# Nanobody edits against a Burkholderiaceae PadR family transcriptional regulator

Target: MKRQFLGLLARVYVLQFALEVPATVAMLADMLLQYGFQVDIGTVRPLLRTLQMEGYLESVLRDGIGRVYQLTERGREELAASRQHIDELHRRLHAELPTPDTPREA

Starting nanobody (both chains are numbered sequentially, without antibody numbering): QVQLQESGGGLVQAGGSLRLSCAVSGITFSNYALYWYRQAPGKQRELVAIIFRGGPTSYADSAKGRFTISRDNTKNTVYLQMDNLKPEDTAVYYCNAENRRGNYWGQGTQVTVSS

Modelled complex:
């Protein structure tokens, strides 16, 4: 599993965090760090720019905080699709392996 | 009725410590991000710290290494431990609870740090 997969997970975390509350790049970097990603503001800023260019995030200035990012309608749809895929993967990774079959009947 | 009530402010000498508390009622506390803001006389209100639903925290540069935000979901309370206080920390401190559905503010508690 390579950095690309971890980058895809970080993307989903960012969408989820921005859904919960509008957040600055520093807040998002701090949150990702606490979930075990090896990131800083320099790593997270390009990710936010990409998500913004894809139409999943928008930014606004918020008094007392600075520039915050929040989900667009399209971003909410993308997050929902991502959750479904992650839920399916989680279910399959934890599925009990089948026991050996009984002999086949004709 | 949503209520946010700050407490624990007061007068302290530089280098001292205070712990602020904010008791919250009227919402499902665990569904909210909790913030501490402050506003000094003649200045704009500024973020000090946030603690998200899942527990992650983030701090303003002026607070890093000195302040600690925490929450107790069983007591519906958010805390701000302030150590190594400086006169520039003198301000009214407000707690704030926000999620997609609501954004609620307390009335504030005064912190005064003497030199």
């Amino acid at each position: 599993m390579k950095r690309q997969f971890l980058g895809l997970l970080a993307r989903v975390y960012v969408l989820q965090f921005a859904l919960e509350v509008p957040a600055t790049v520093a807040m998002l970097a701090d949150m990702l760090l606490q979930y075990g990603f090896q990131v800083d503001i320099g790593t997270v800023r390009p990710l936010l720019r990409t998500l913004q260019m894809e139409g999943y995030l928008e930014s606004v200035l918020r008094d007392g905080i600075g520039r915050v990012y929040q989900l667009t309608e399209r971003g909410r749809e993308e997050l929902a699709a991502s959750r479904q895929h992650i839920d399916e993967l989680h279910r399959r990774l934890h599925a009990e392996l089948p026991t050996p079959d009984t002999p086949r009947e004709a | 009725q949503v209520q946010l009530q700050e407490s624990g402010g007061g007068l302290v000498q530089a280098g001292g410590s205070l712990r602020l508390s904010c008791a919250v009622s009227g919402i499902t506390f665990s569904n909210y991000a909790l913030y501490w803001y402050r506003q000094a006389p003649g200045k704009q209100r500024e973020l000090v710290a946030i603690i998200f639903r899942g527990g992650p925290t983030s701090y303003a540069d002026s607070a890093k290494g000195r302040f600690t935000i925490s929450r107790d979901n069983t007591k519906n309370t958010v805390y701000l431990q302030m150590d190594n206080l400086k006169p520039e920390d003198t301000a009214v401190y407000y707690c704030n609870a926000e999620n997609r559905r609501g954004n609620y503010w307390g009335q504030g508690t005064q912190v005064t740090v003497s030199s």

All structures and binding effects here are model predictions, not experimental findings.

## Step 1: I50->L/Y59->R

In the binder's CDR2, I50 rested against target M27 and Y59 grazed target D30. The pair was predicted to be neutral, and the starting design remained the current lead. L50 offered M27 a similar hydrophobic surface and R59 stayed peripheral, although binder F52 lost contact with M27.

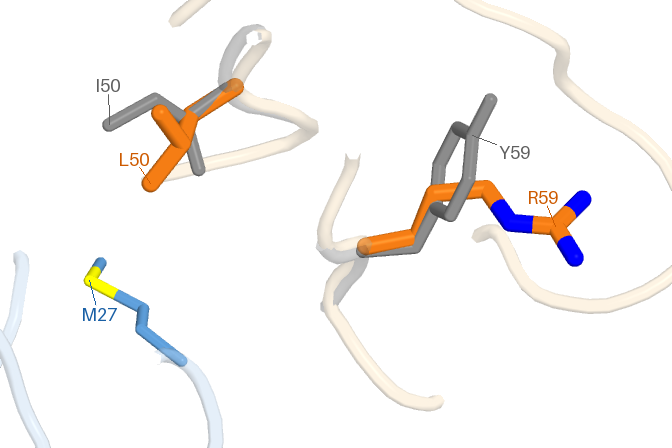
I50->L/Y59->R near target M27, with old side chains gray, new ones orange and target residues blue. In every panel, a dashed line is a polar contact in that particular model; some don't hold up in repeat predictions, and the text doesn't count them.

## Step 2: R53->Y/R100->I

R53 in CDR2 formed a salt bridge with target E20, while R100 in CDR3 lay against target L19, near the like-charged R76. The variant ranked lower and was dropped. Y53 touched E20 without a polar bond, and I100 only brushed L19 and E20. Either loss may have contributed.

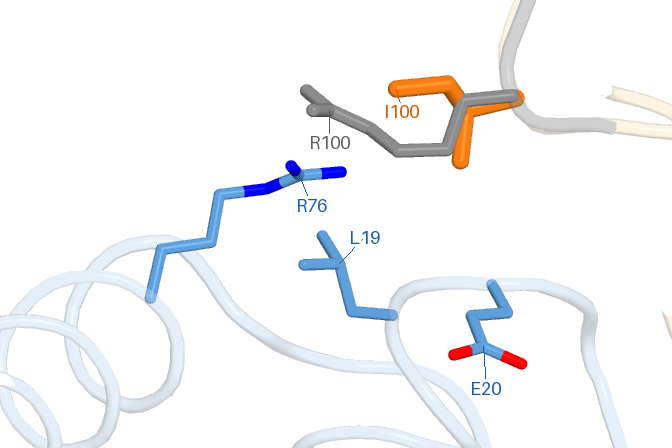
R100->I with target L19, E20 and R76.

## Step 3: F52->E/P56->Y

Both positions lie in CDR2, where F52 nestled among target V21, M27 and M31, and P56 met target M31 and Y35. Predicted affinity was far lower, and the lead stood. No reliable binding mode emerged. A carboxylate in that hydrophobic patch was a plausible cause, as was replacing the compact proline with tyrosine.

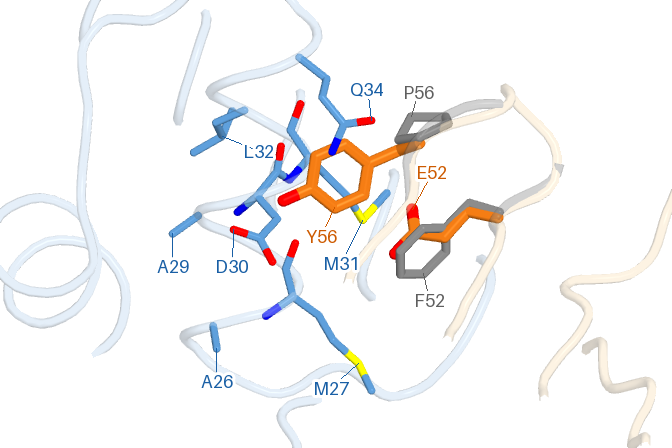
F52->E/P56->Y overlaid on the lead's pose, near target M27, D30, M31 and Q34.

## Step 4: P56->H/N99->K

P56 sat against target M31 and Y35, whereas N99 in CDR3 skimmed target E20 and V21. The edits were predicted to be highly damaging and were discarded. The model could not place the binder with confidence. Histidine may have fitted the proline's niche poorly, though lysine's effect could not be separated.

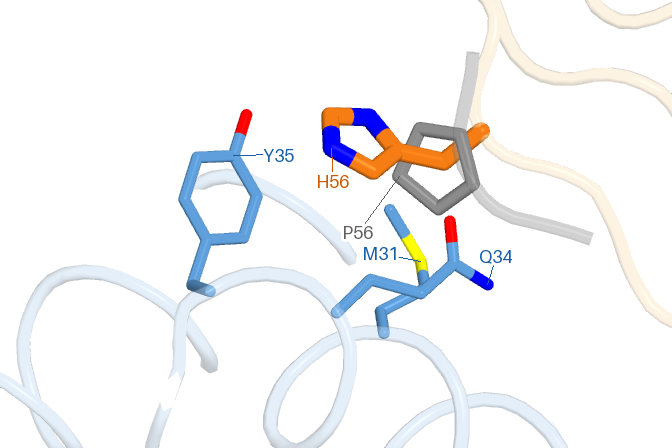
P56->H with target M31, Q34 and Y35.

## Step 5: G54->N/S58->A

Within CDR2, G54 lightly touched target Y35, and S58 contacted target M27 and hydrogen-bonded to D30. This pair ranked far lower and was set aside. Its docking was uncertain. Alanine lacks the hydroxyl suited to D30, and asparagine might have crowded the loop.

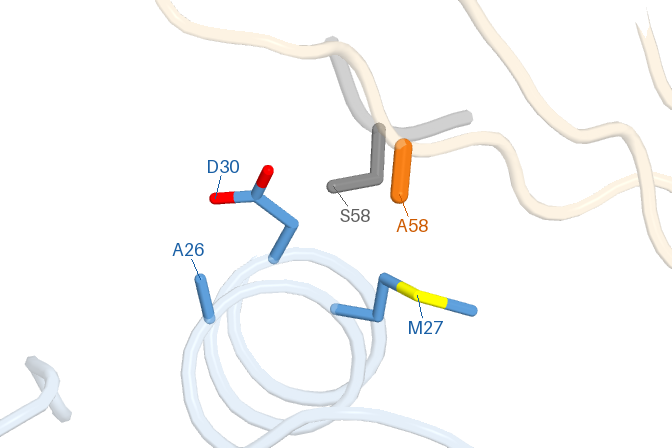
S58->A with target A26, M27 and D30.

## Step 6: S58->A/E98->R

S58 supplied the hydrogen bond to target D30, while E98 in CDR3 leaned on target V21 and paired with R62. The combination was predicted to diminish binding sharply and was rejected. No dependable pose was found, perhaps because it removed a hydroxyl and set a positive charge against R62.

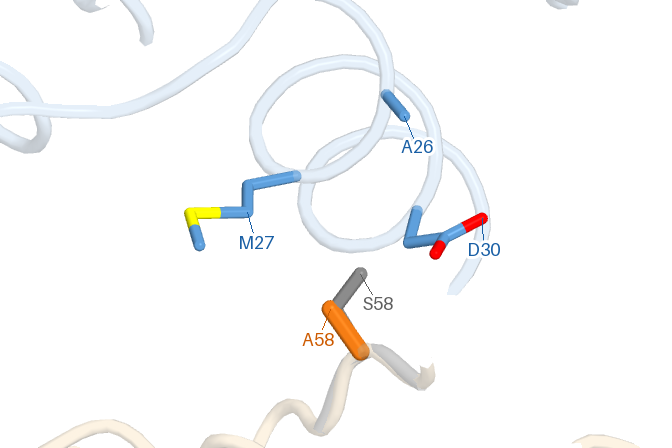
S58->A overlaid on the lead's pose, near target A26, M27 and D30.

## Step 7: P56->Q/S58->M

These small CDR2 residues together covered target M27, D30, M31 and Y35. Predicted affinity fell steeply, leaving the lead unchanged. The complex was poorly defined. Longer side chains may not have fitted so close to the target helix, and methionine could not replace serine's hydrogen bond.

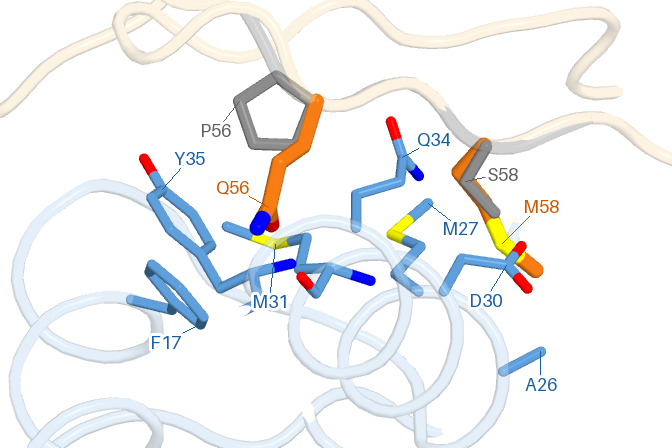
P56->Q/S58->M overlaid on the lead's pose, near target M27, D30, M31 and Y35.

## Step 8: R100->E

R100 touched target L19 and carried its positive charge close to target R76. The reversal was predicted to be tolerated, without displacing the lead. E100 made only glancing contact with L19 and E20, and binder R53 lost its salt bridge to E20. Any relief of repulsion may have been offset by these losses.

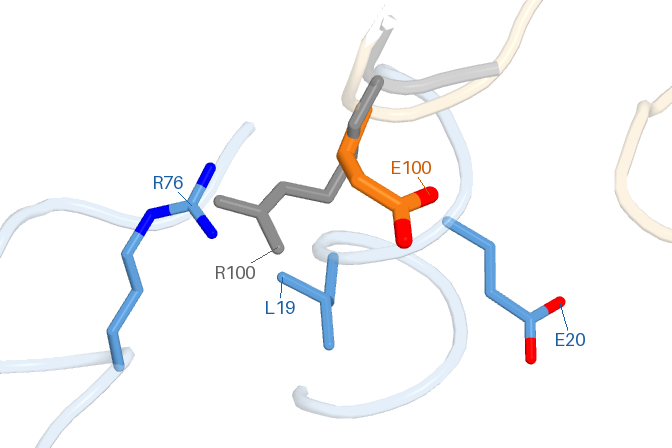
R100->E with target L19, E20 and R76.

## Step 9: R53->Y/P56->E

R53 paired with target E20, and P56 lay on target M31 and Y35. Together the edits were predicted to be strongly deleterious, so neither was kept. The binder had no convincing placement. Glutamate probably suited the proline's nonpolar surroundings poorly, though Y53 may have shared the blame.

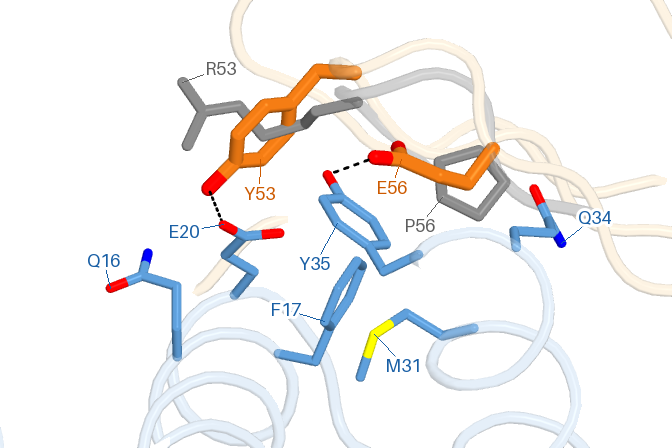
R53->Y/P56->E near target F17, E20, M31 and Y35.

## Step 10: Y35->D/I50->M

The binder's own Y35, in CDR1, brushed target V21, P22, R62 and I65, while I50 met target M27. The variant ranked much lower and was abandoned. With no trustworthy pose, the cause was unclear, but exchanging an aromatic ring for a charge may have disturbed this largely nonpolar area.

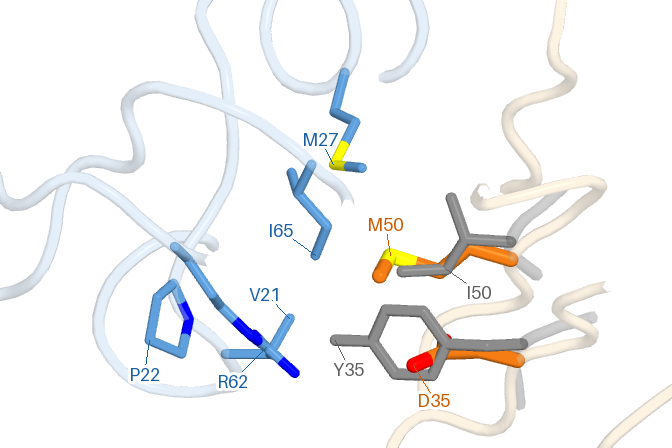
Y35->D/I50->M near target V21, P22, M27, R62 and I65.

## Step 11: E98->D

E98 both rested on target V21 and formed a salt bridge with R62. This single edit was predicted to be severely damaging and was not retained. The pose became unreliable although the charge was preserved, suggesting that glutamate's extra methylene mattered for reach and packing.

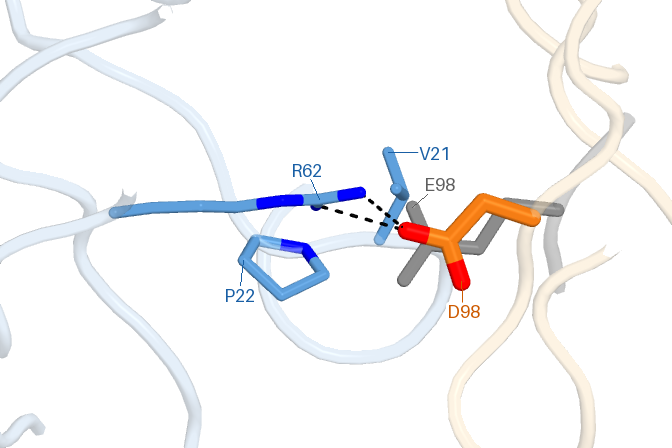
E98->D with target V21, P22 and R62.

## Step 12: R53->T/Y59->R

R53 held the salt bridge to target E20, and Y59 had only marginal contact with target D30. The pair was predicted to boost binding and became the current lead. T53 hydrogen-bonded to E20, R59 remained marginal, and binder framework L47 gained contact with target I65. A short hydroxyl side chain may have suited E20 better than flexible arginine, but neither edit was tested alone.

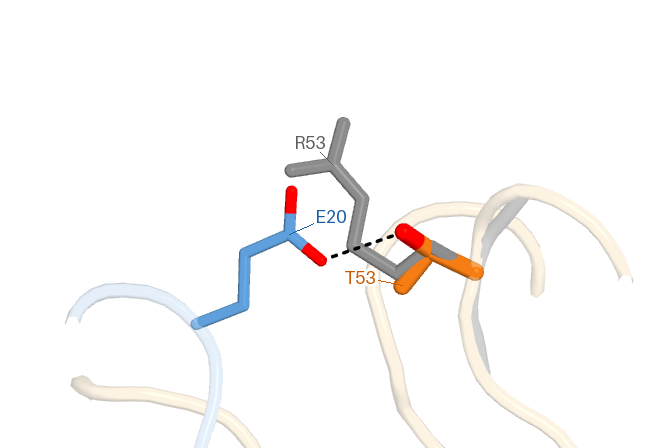
R53->T with target E20.

## Step 13: Y35->F/E98->L

Binder Y35 skirted target V21, P22, R62 and I65, and E98 paired with R62. Against the new lead, predicted affinity was much lower, and the edits were discarded. No well-defined complex resulted. Leucine could not form the salt bridge, and losing the tyrosine hydroxyl may have added to the cost.

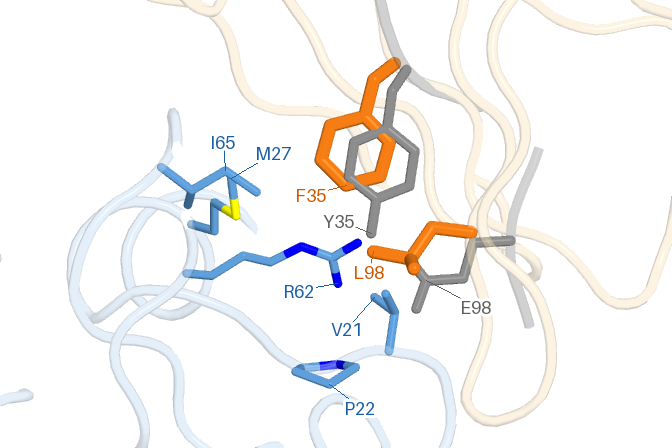
Y35->F/E98->L near target V21, P22, M27, R62 and I65.

## Step 14: P56->R/T57->I

P56 fitted against target M31, Q34 and Y35, while its CDR2 neighbour T57 made a backbone hydrogen bond to Q34. The variant ranked far lower and went no further. Its placement was uncertain. Isoleucine could in principle keep a backbone bond, making the bulky arginine the likelier problem.

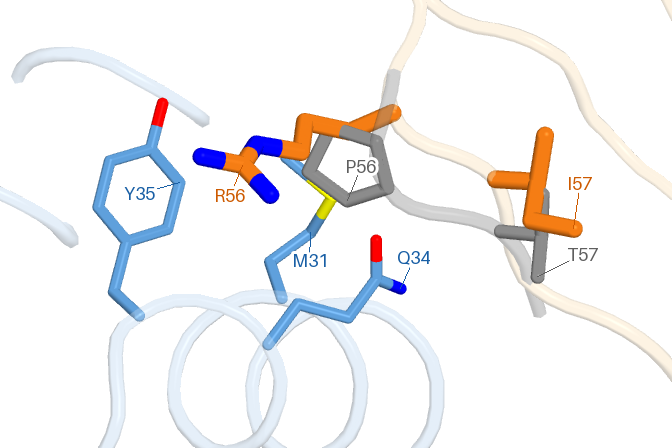
P56->R/T57->I with target M31, Q34 and Y35.

## Step 15: G54->S

G54 had only fleeting contact with target Y35. Serine was predicted to be advantageous, and this variant became the current lead. S54 hydrogen-bonded to that tyrosine, probably supplying a polar partner while adding little bulk.

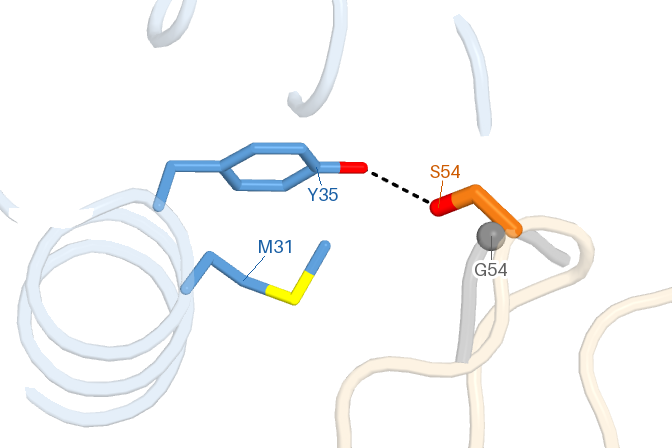
G54->S with target M31 and Y35.

## Step 16: S54->K/E98->D

S54 bonded to target Y35, and E98 engaged target V21 and R62. The edits were predicted to diminish binding greatly, so the lead was kept. K54 merely grazed target E20 and Y35, while D98 retained the salt bridge but lost V21. Binder F52 lost its contact with E20 and T53 its hydrogen bonds there, although framework Y37 gained target G64. Both edits may have unsettled the fit.

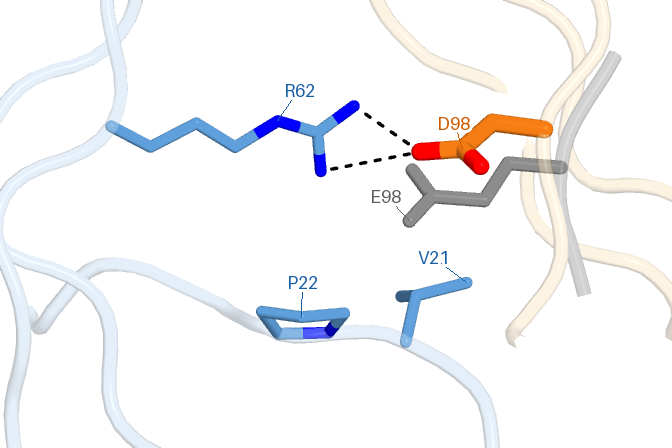
E98->D with target V21, P22 and R62.

## Step 17: N31->A/I50->M

N31 in CDR1 had no persistent target contact, and I50 rested on target M27. The pair was predicted to be beneficial and became the current lead. A31 likewise made no lasting contact, and M50 stayed on M27. Binder F52 gained target F17, while Y37 shifted from target I65 to G64. Flexible methionine may have let its neighbours settle, though an indirect effect of A31 remained possible.

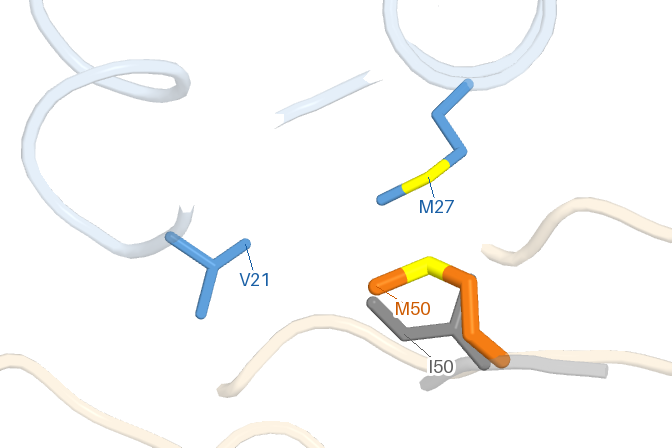
I50->M with target V21 and M27.

## The final design and the target's preferences

The best design carried N31->A/I50->M/R53->T/G54->S/Y59->R. It ranked far higher than the start, with a confidently predicted interface.

Final sequence: QVQLQESGGGLVQAGGSLRLSCAVSGITFSAYALYWYRQAPGKQRELVAMIFTSGPTSRADSAKGRFTISRDNTKNTVYLQMDNLKPEDTAVYYCNAENRRGNYWGQGTQVTVSS

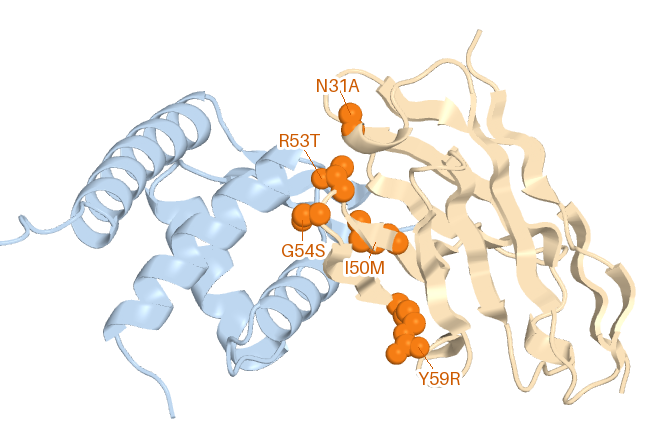
The final complex, with the target pale blue, the binder pale orange and side chains differing from the start as orange spheres.

The predictions favored a hydrophobic centre in CDR2, with binder M50 on target M27, aromatic F52 against F17, V21 and M27, and compact P56 against F17, M31, Q34 and Y35. Around it they favored small hydroxyl side chains: binder T53 for target E20, S54 for target Y35 and S58 for target D30. Backbone hydrogen bonds joined binder T57 to target Q34 and binder L47 to target G64. In CDR3, position 98 called for glutamate, long enough to meet both V21 and R62, whereas position 100 tolerated charge reversal.

The predictions argued against shortening E98 or changing its charge. They also disfavored every variant that replaced binder Y35, F52, P56 or S58, or put asparagine or lysine at 54, although those edits were only ever tested in pairs.